# Tuning a nanobody against a Microvirus nonstructural protein

An aspartate stands out on this face of a Microvirus nonstructural protein, its negative charge set among phenylalanines, other hydrophobic residues and small side chains. The binder facing it is a 115-residue nanobody (VHH). All the complexes described here are computer models, and every binding outcome is predicted from them, not measured.

Target sequence: MKCGVFSIYDSAAGVFTAPTIDVTDVSAKRSFSQAVNNAGSVMGFKPSDFSLYRVGFFDVENGSIEPCVPPVQIVSADRCMKVVIDDEV

Starting nanobody: QVQLQESGGGLVQAGGSLRLSCAASGSSISGQFVTWYRQAPGKQREWVATMRGESGIEYASSVEGRFTLSRDNAKNTVYLQMNSLKPEDTAVYYCNLLVGFNFYWGQGTQVTVSS

Predicted structure:
Amino acid sequence: MKCGVFSIYDSAAGVFTAPTIDVTDVSAKRSFSQAVNNAGSVMGFKPSDFSLYRVGFFDVENGSIEPCVPPVQIVSADRCMKVVIDDEV
Amino acid sequence: QVQLQESGGGLVQAGGSLRLSCAASGSSISGQFVTWYRQAPGKQREWVATMRGESGIEYASSVEGRFTLSRDNAKNTVYLQMNSLKPEDTAVYYCNLLVGFNFYWGQGTQVTVSS
Repeated sequence: MKCGVFSIYDSAAGVFTAPTIDVTDVSAKRSFSQAVNNAGSVMGFKPSDFSLYRVGFFDVENGSIEPCVPPVQIVSADRCMKVVIDDEV
Repeated sequence: QVQLQESGGGLVQAGGSLRLSCAASGSSISGQFVTWYRQAPGKQREWVATMRGESGIEYASSVEGRFTLSRDNAKNTVYLQMNSLKPEDTAVYYCNLLVGFNFYWGQGTQVTVSS
């Protein structure tokens, strides 16, 4: 089974966070959205600076790593803020 | 297991200084968002300052010019230097680390500023 390798890109600092693993892009996107909307989340202050990327795949059966070249943007944090705001309706 | 431990709190008179430390284990602080929050009794948690990776330091307007964030990667520790302290800075100060999509919190360190 290949898991996705995900990282948050900070465009203001020009860096990716240390990566983490998730089973699917949908699961990672949900988790990222929850992190963005966490009270006091730094990403909530300037959501346009932050985006979730899949940077590779990790095979849990043999330990191989396959990079995504280029990294695949999954969602911008400012779109996650809009989803929370839309729930008011 | 990611763990954070704050230290350096205490009782200080108005105008005084304290340096808080946040020592991390189980994850490197390098490449992570490290944030200080504070919470006074009966109030909501307040953002104080954030270190975004190797650069990009932001402060809340209420503390800018008085508080300084820094780090020592060799000790895996972030510091909050607090100068010109005011009674309204009285709170429990929490360090927060985002690893992956999970927030990790320390136990907090009490800062009390008397007039």

Residues are numbered sequentially along each chain, not by an antibody scheme. In the starting model, the nanobody's CDR3 sets F101 among hydrophobic target side chains and F103 near target N38. In CDR1, F33 lies against target V42 and F50, and G31 forms a backbone hydrogen bond with target A18. CDR2 supplies salt bridges, from R52 to target D10 and D49 and from E58 to target K46. Framework residues Y37 and W47 meet target G40 and F45, respectively.

Each design makes one substitution in the parent sequence, meaning the best nanobody up to that point, and is compared with it.

## G100D

With G100D in CDR3, predicted binding is greatly reduced. The parent's glycine only grazes target I8 and T20, and the aspartate variant cannot be placed reliably on the target, so its contacts are unknown. Glycine takes little room and allows unusual backbone angles. A charged side chain may disturb the loop just beside F101. The parent sequence is kept.

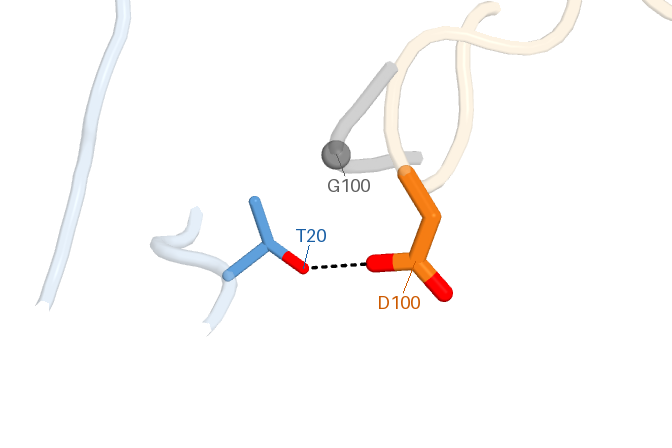
G100D near target T20, with the old residue in gray, the new side chain in orange and the target in blue. Dashes in these pictures mark polar contacts in a single prediction; the text counts only contacts that most of the models share.

## F101V

The F101V design is predicted to bind far worse. The original CDR3 ring sits in a pocket formed by target I8, T20 and L52 on the strands and A28, S31 and F32 on a helix. No dependable model of the complex emerges with valine. It is hydrophobic too, but probably much too short to span this space, and the substitution is dropped.

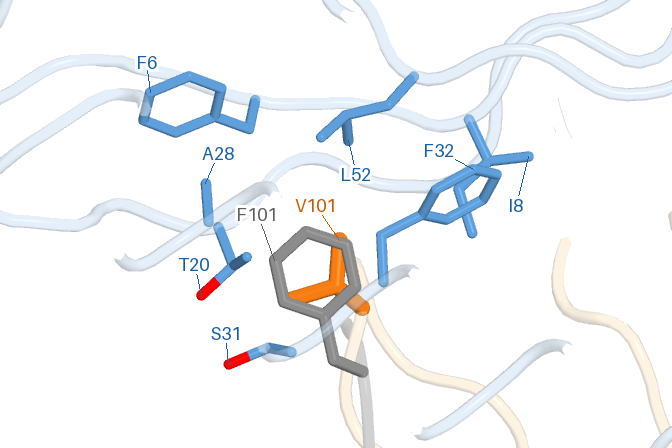
F101V with target F6, I8, T20, A28, S31, F32 and L52.

## F101Y

Computed binding goes down with F101Y, though less steeply than with valine. Tyrosine keeps the ring that lies against target I8, F32 and L52 in the parent, and adds a hydroxyl at its tip. Burying a hydroxyl without a good partner is costly, which could be the trouble here, but the variant's position is too uncertain to tell. F101 stays.

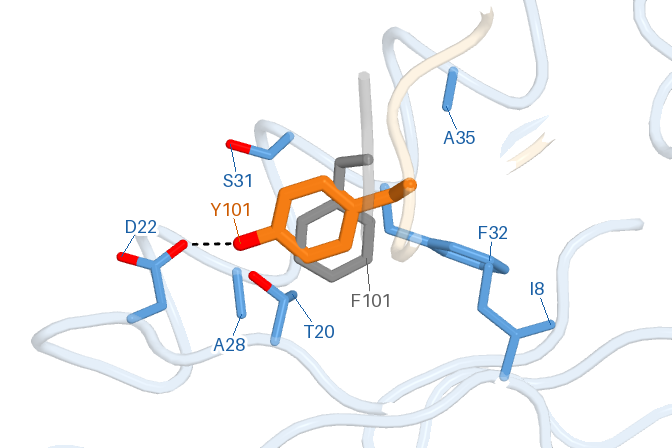
F101Y with target I8, T20, D22, A28, S31, F32 and A35.

## R52E

Reversing a CDR2 charge with R52E leaves predicted binding reduced. The parent's arginine pairs with target D10 and D49 and rests against target F50, although it also lies near the like charge of target K46. The glutamate design has no trustworthy binding geometry. Repulsion from the aspartates plausibly outweighs any attraction to the lysine, and arginine is retained.

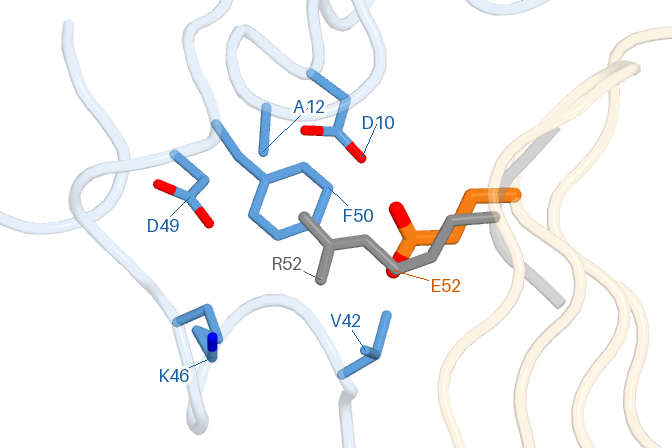
R52E with target D10, A12, V42, K46, D49 and F50.

## F101W

F101W leaves predicted binding essentially unchanged. Tryptophan touches the same target residues as phenylalanine (I8, T20, A28, S31, F32 and L52) and adds a hydrogen bond to target D22. The pocket appears to accept a larger aromatic whose polar group finds a partner. An extra hydrogen bond need not be a net gain, since both groups give up water to form it. The parent keeps F101.

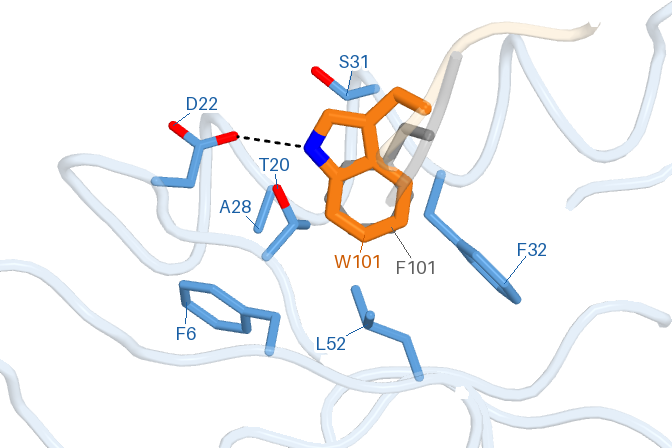
F101W with target F6, T20, D22, A28, S31, F32 and L52.

## T35L

The nanobody is predicted to bind worse with T35L in CDR1. Its threonine makes only slight contact with target V42. Leucine might seem a natural partner for a valine, yet the design settles into no reliable arrangement with the target. There may be too little room for the larger side chain, and it is not adopted.

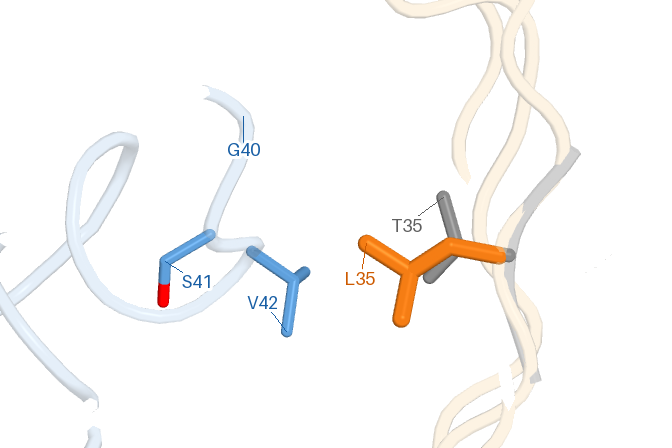
T35L, overlaid on the parent's pose, with target G40, S41 and V42.

## Q32N

With Q32N, predicted binding is improved. The CDR1 glutamine brushes target T17 and A18, while asparagine, one methylene shorter, brushes only A18. These contacts do not explain the gain. The shorter amide might suit the loop between G31 and F33, which both engage the target, but that is conjecture. This design becomes the parent sequence.

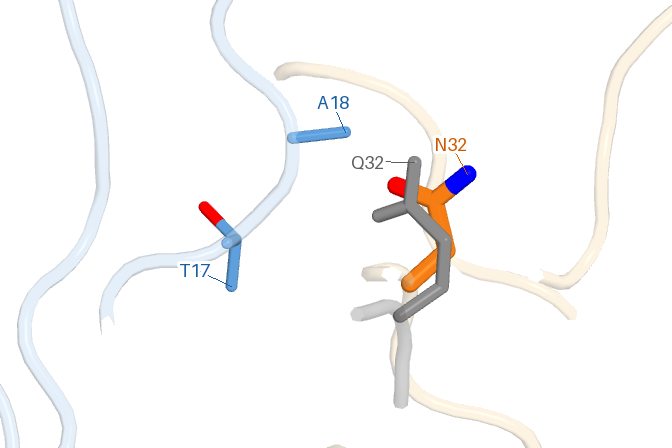
Q32N with target T17 and A18.

## T35I

On the new parent, T35I sends computed binding down. Isoleucine branches at the same carbon as threonine, but it is larger and lacks the hydroxyl. The light touch on target V42 gives way to an uncertain complex, as it does with leucine. Together the two results suggest that this position needs small size, the hydroxyl, or both. T35 remains.

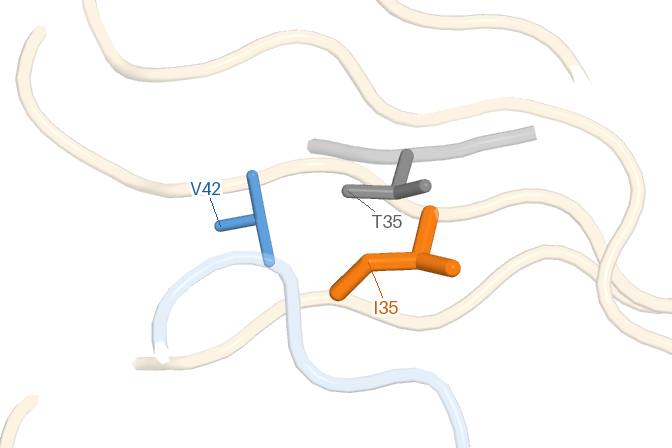
T35I with target V42.

## F33E

Predicted binding falls sharply with F33E. In the parent, this CDR1 ring covers target T17, V42 and F50, and without it the nanobody cannot be positioned with any certainty. Glutamate removes a broad nonpolar surface and would bring a negative charge near target D10. Either effect could contribute, and the substitution is discarded.

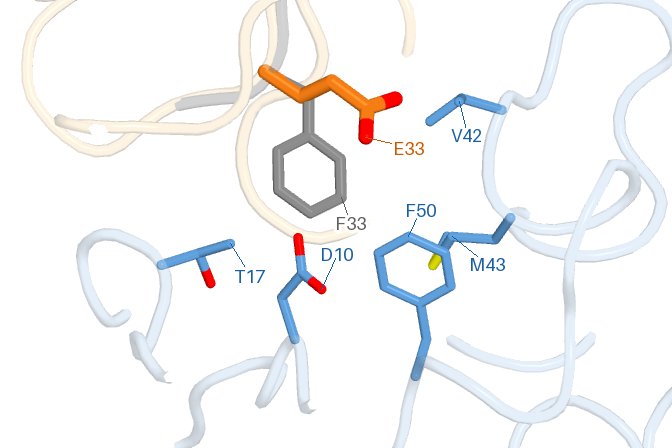
F33E, overlaid on the parent's pose, with target D10, T17, V42, M43 and F50.

## F103I

The F103I design is predicted to bind better. Phenylalanine at this CDR3 position leans on target A35, N38 and S41. Isoleucine gives up A35, keeps N38 and S41, and reaches G40. Nanobody N96 also gains a hydrogen bond to the backbone of target G40.

One reading is that the more compact side chain lets CDR3 nestle against this target loop, where glycine leaves the backbone accessible. The parent sequence now carries Q32N+F103I.

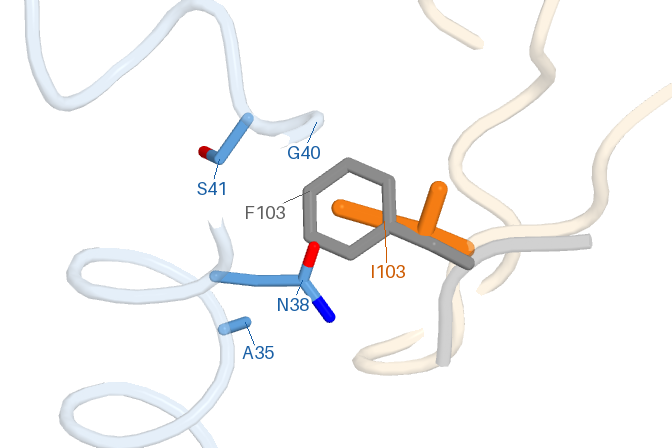
F103I with target A35, N38, G40 and S41.

## F101M

Computed binding drops a long way with F101M. Methionine still touches target I8, S31 and F32, but loses the ring's contacts with T20, A28 and L52. A new contact between nanobody F33 and target D10 does not make up for this. A slender, flexible chain seems unable to fill the pocket as a flat ring does, in keeping with the valine result. F101 is preserved.

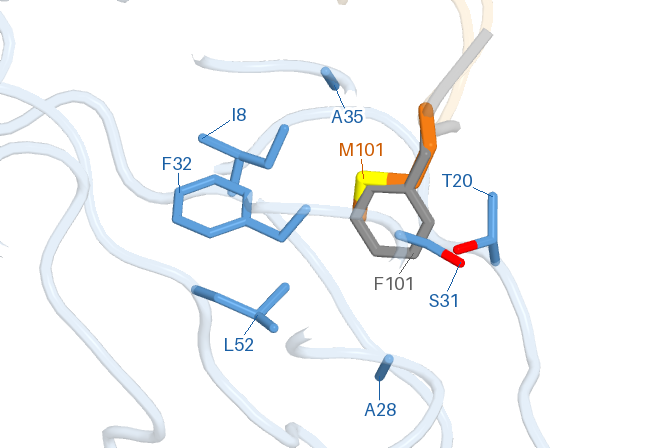
F101M with target I8, T20, A28, S31, F32, A35 and L52.

## G100Y

G100Y is predicted to make the nanobody bind far worse. Where glycine just skims target I8 and T20, tyrosine lies along A18, P19 and T20, so more contact here accompanies a poorer result. Since an acid and an aromatic both fare badly, the likely requirement is glycine itself, for its size or its backbone freedom. The parent is unaltered.

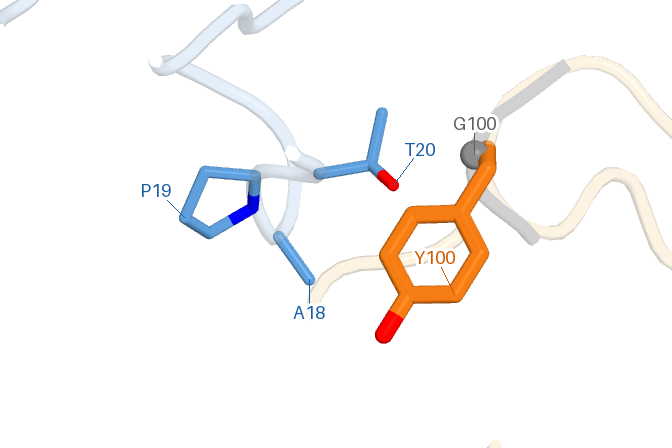
G100Y with target A18, P19 and T20.

## I29L

Predicted binding is about the same with I29L. Neither isoleucine nor leucine at this CDR1 position makes lasting contact with the target. Exchanging similar hydrophobic side chains away from the interface would be expected to matter little, and I29 is left in place.

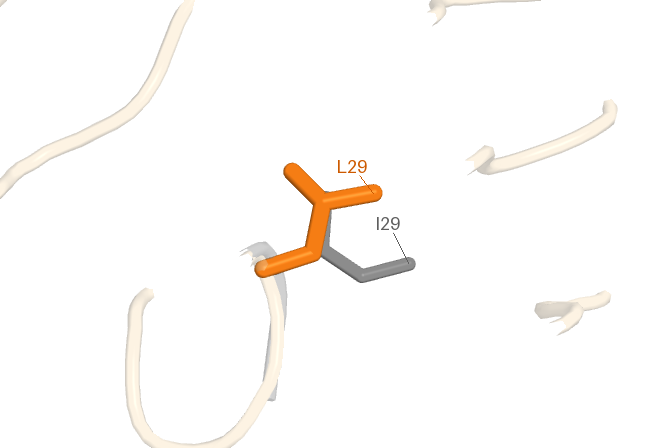
I29L, with no target residue near enough to be drawn.

## F33Y

With F33Y, the nanobody is predicted to bind worse. Tyrosine keeps target T17 and F50, loses V42, and both touches and hydrogen bonds to D10. Elsewhere, nanobody S55 picks up target A13, but the backbone hydrogen bond from G31 to target A18 disappears. R52 also loses its contact with target F50, and F101 its contact with target T20.

Satisfying the hydroxyl seems to shift the nanobody at the expense of contacts in all three CDRs. As with glutamate, added polarity is unhelpful here, and F33 stays.

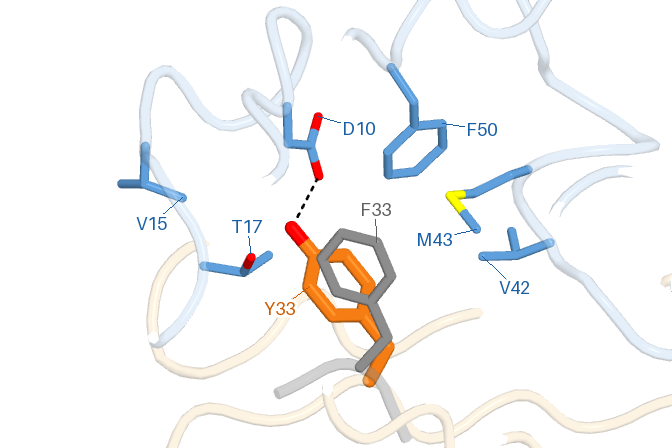
F33Y with target D10, V15, T17, V42, M43 and F50.

## G56Y

Computed binding goes up by a large margin with G56Y. The CDR2 glycine scarcely reaches target A13, whereas tyrosine lies across A12 and A13. Nanobody F33 also comes into contact with target D10.

Alanines leave a shallow, nonpolar surface that a flat ring can cover, so the gain probably comes from extending the interface onto this target loop. The same exchange at position 100 has the opposite outcome, which shows how much a glycine's surroundings matter. G56Y joins the parent sequence.

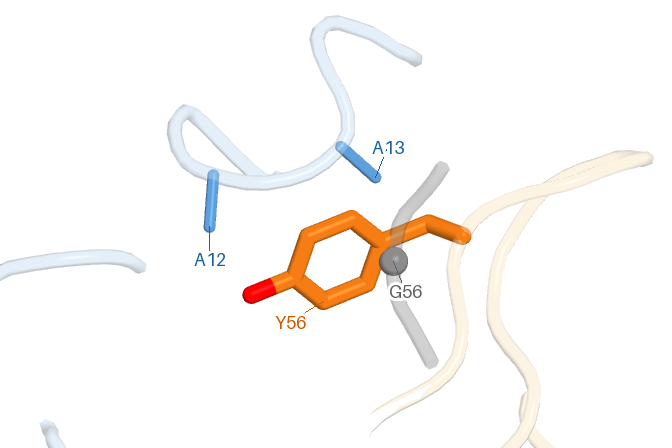
G56Y with target A12 and A13.

## R52P

Predicted binding is much reduced by R52P. The parent's arginine lies against target D10 and F50 and forms a salt bridge with D10. Proline instead touches target A13 and V15, and nanobody F33 loses its contact with D10. Proline may also distort the CDR2 backbone, but it shares with glutamate the loss of a long, positive side chain, the simplest explanation for both results. R52 is kept.

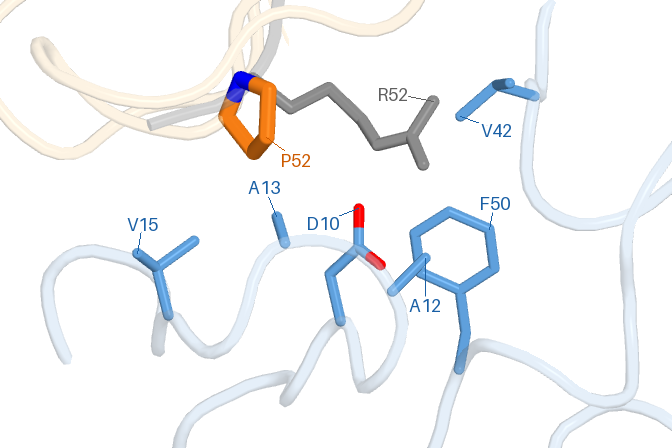
R52P with target D10, A12, A13, V15, V42 and F50.

## The resulting nanobody

The best design overall is Q32N+G56Y+F103I. It is predicted to bind far better than the starting nanobody, and its interface is modeled with confidence. G56Y provides the largest single step.

Final nanobody: QVQLQESGGGLVQAGGSLRLSCAASGSSISGNFVTWYRQAPGKQREWVATMRGESYIEYASSVEGRFTLSRDNAKNTVYLQMNSLKPEDTAVYYCNLLVGFNIYWGQGTQVTVSS

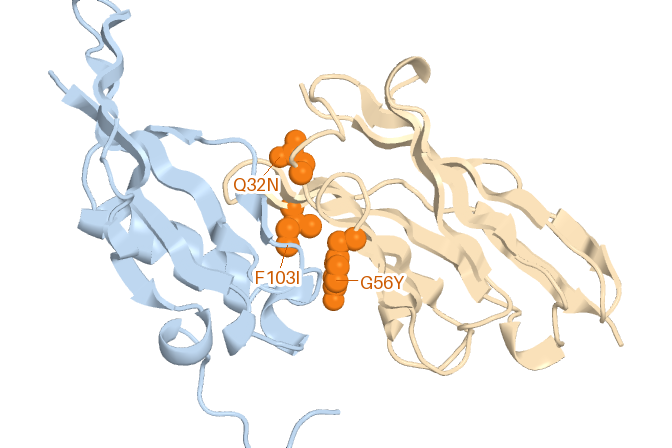
The whole final complex, with the target in pale blue, the nanobody in pale orange and the side chains of Q32N+G56Y+F103I as orange spheres.

## What this target wants from a binder

The predictions favor an interface built on aromatic rings. Nanobody position 101 needs phenylalanine or tryptophan in the pocket around target I8, F32 and L52. Position 33 prefers phenylalanine over target T17, V42 and F50, and tyrosine at 56 adds coverage of target A12 and A13. Arginine at 52 supplies the charge partner for target D10.

Beside the target's N38 to S41 loop, the models prefer isoleucine to phenylalanine at 103. They also favor asparagine at 32, for reasons that remain unclear. The G31 backbone, Y37, W47, T50, E58, N96 and W105 all contribute contacts in the final model, though no substitution tests them.

The predictions argue against replacing G100, putting larger hydrophobic residues at 35, or removing the positive charge at 52. They also disfavor valine, methionine or tyrosine at 101 and polar additions at 33, even one that makes a new hydrogen bond.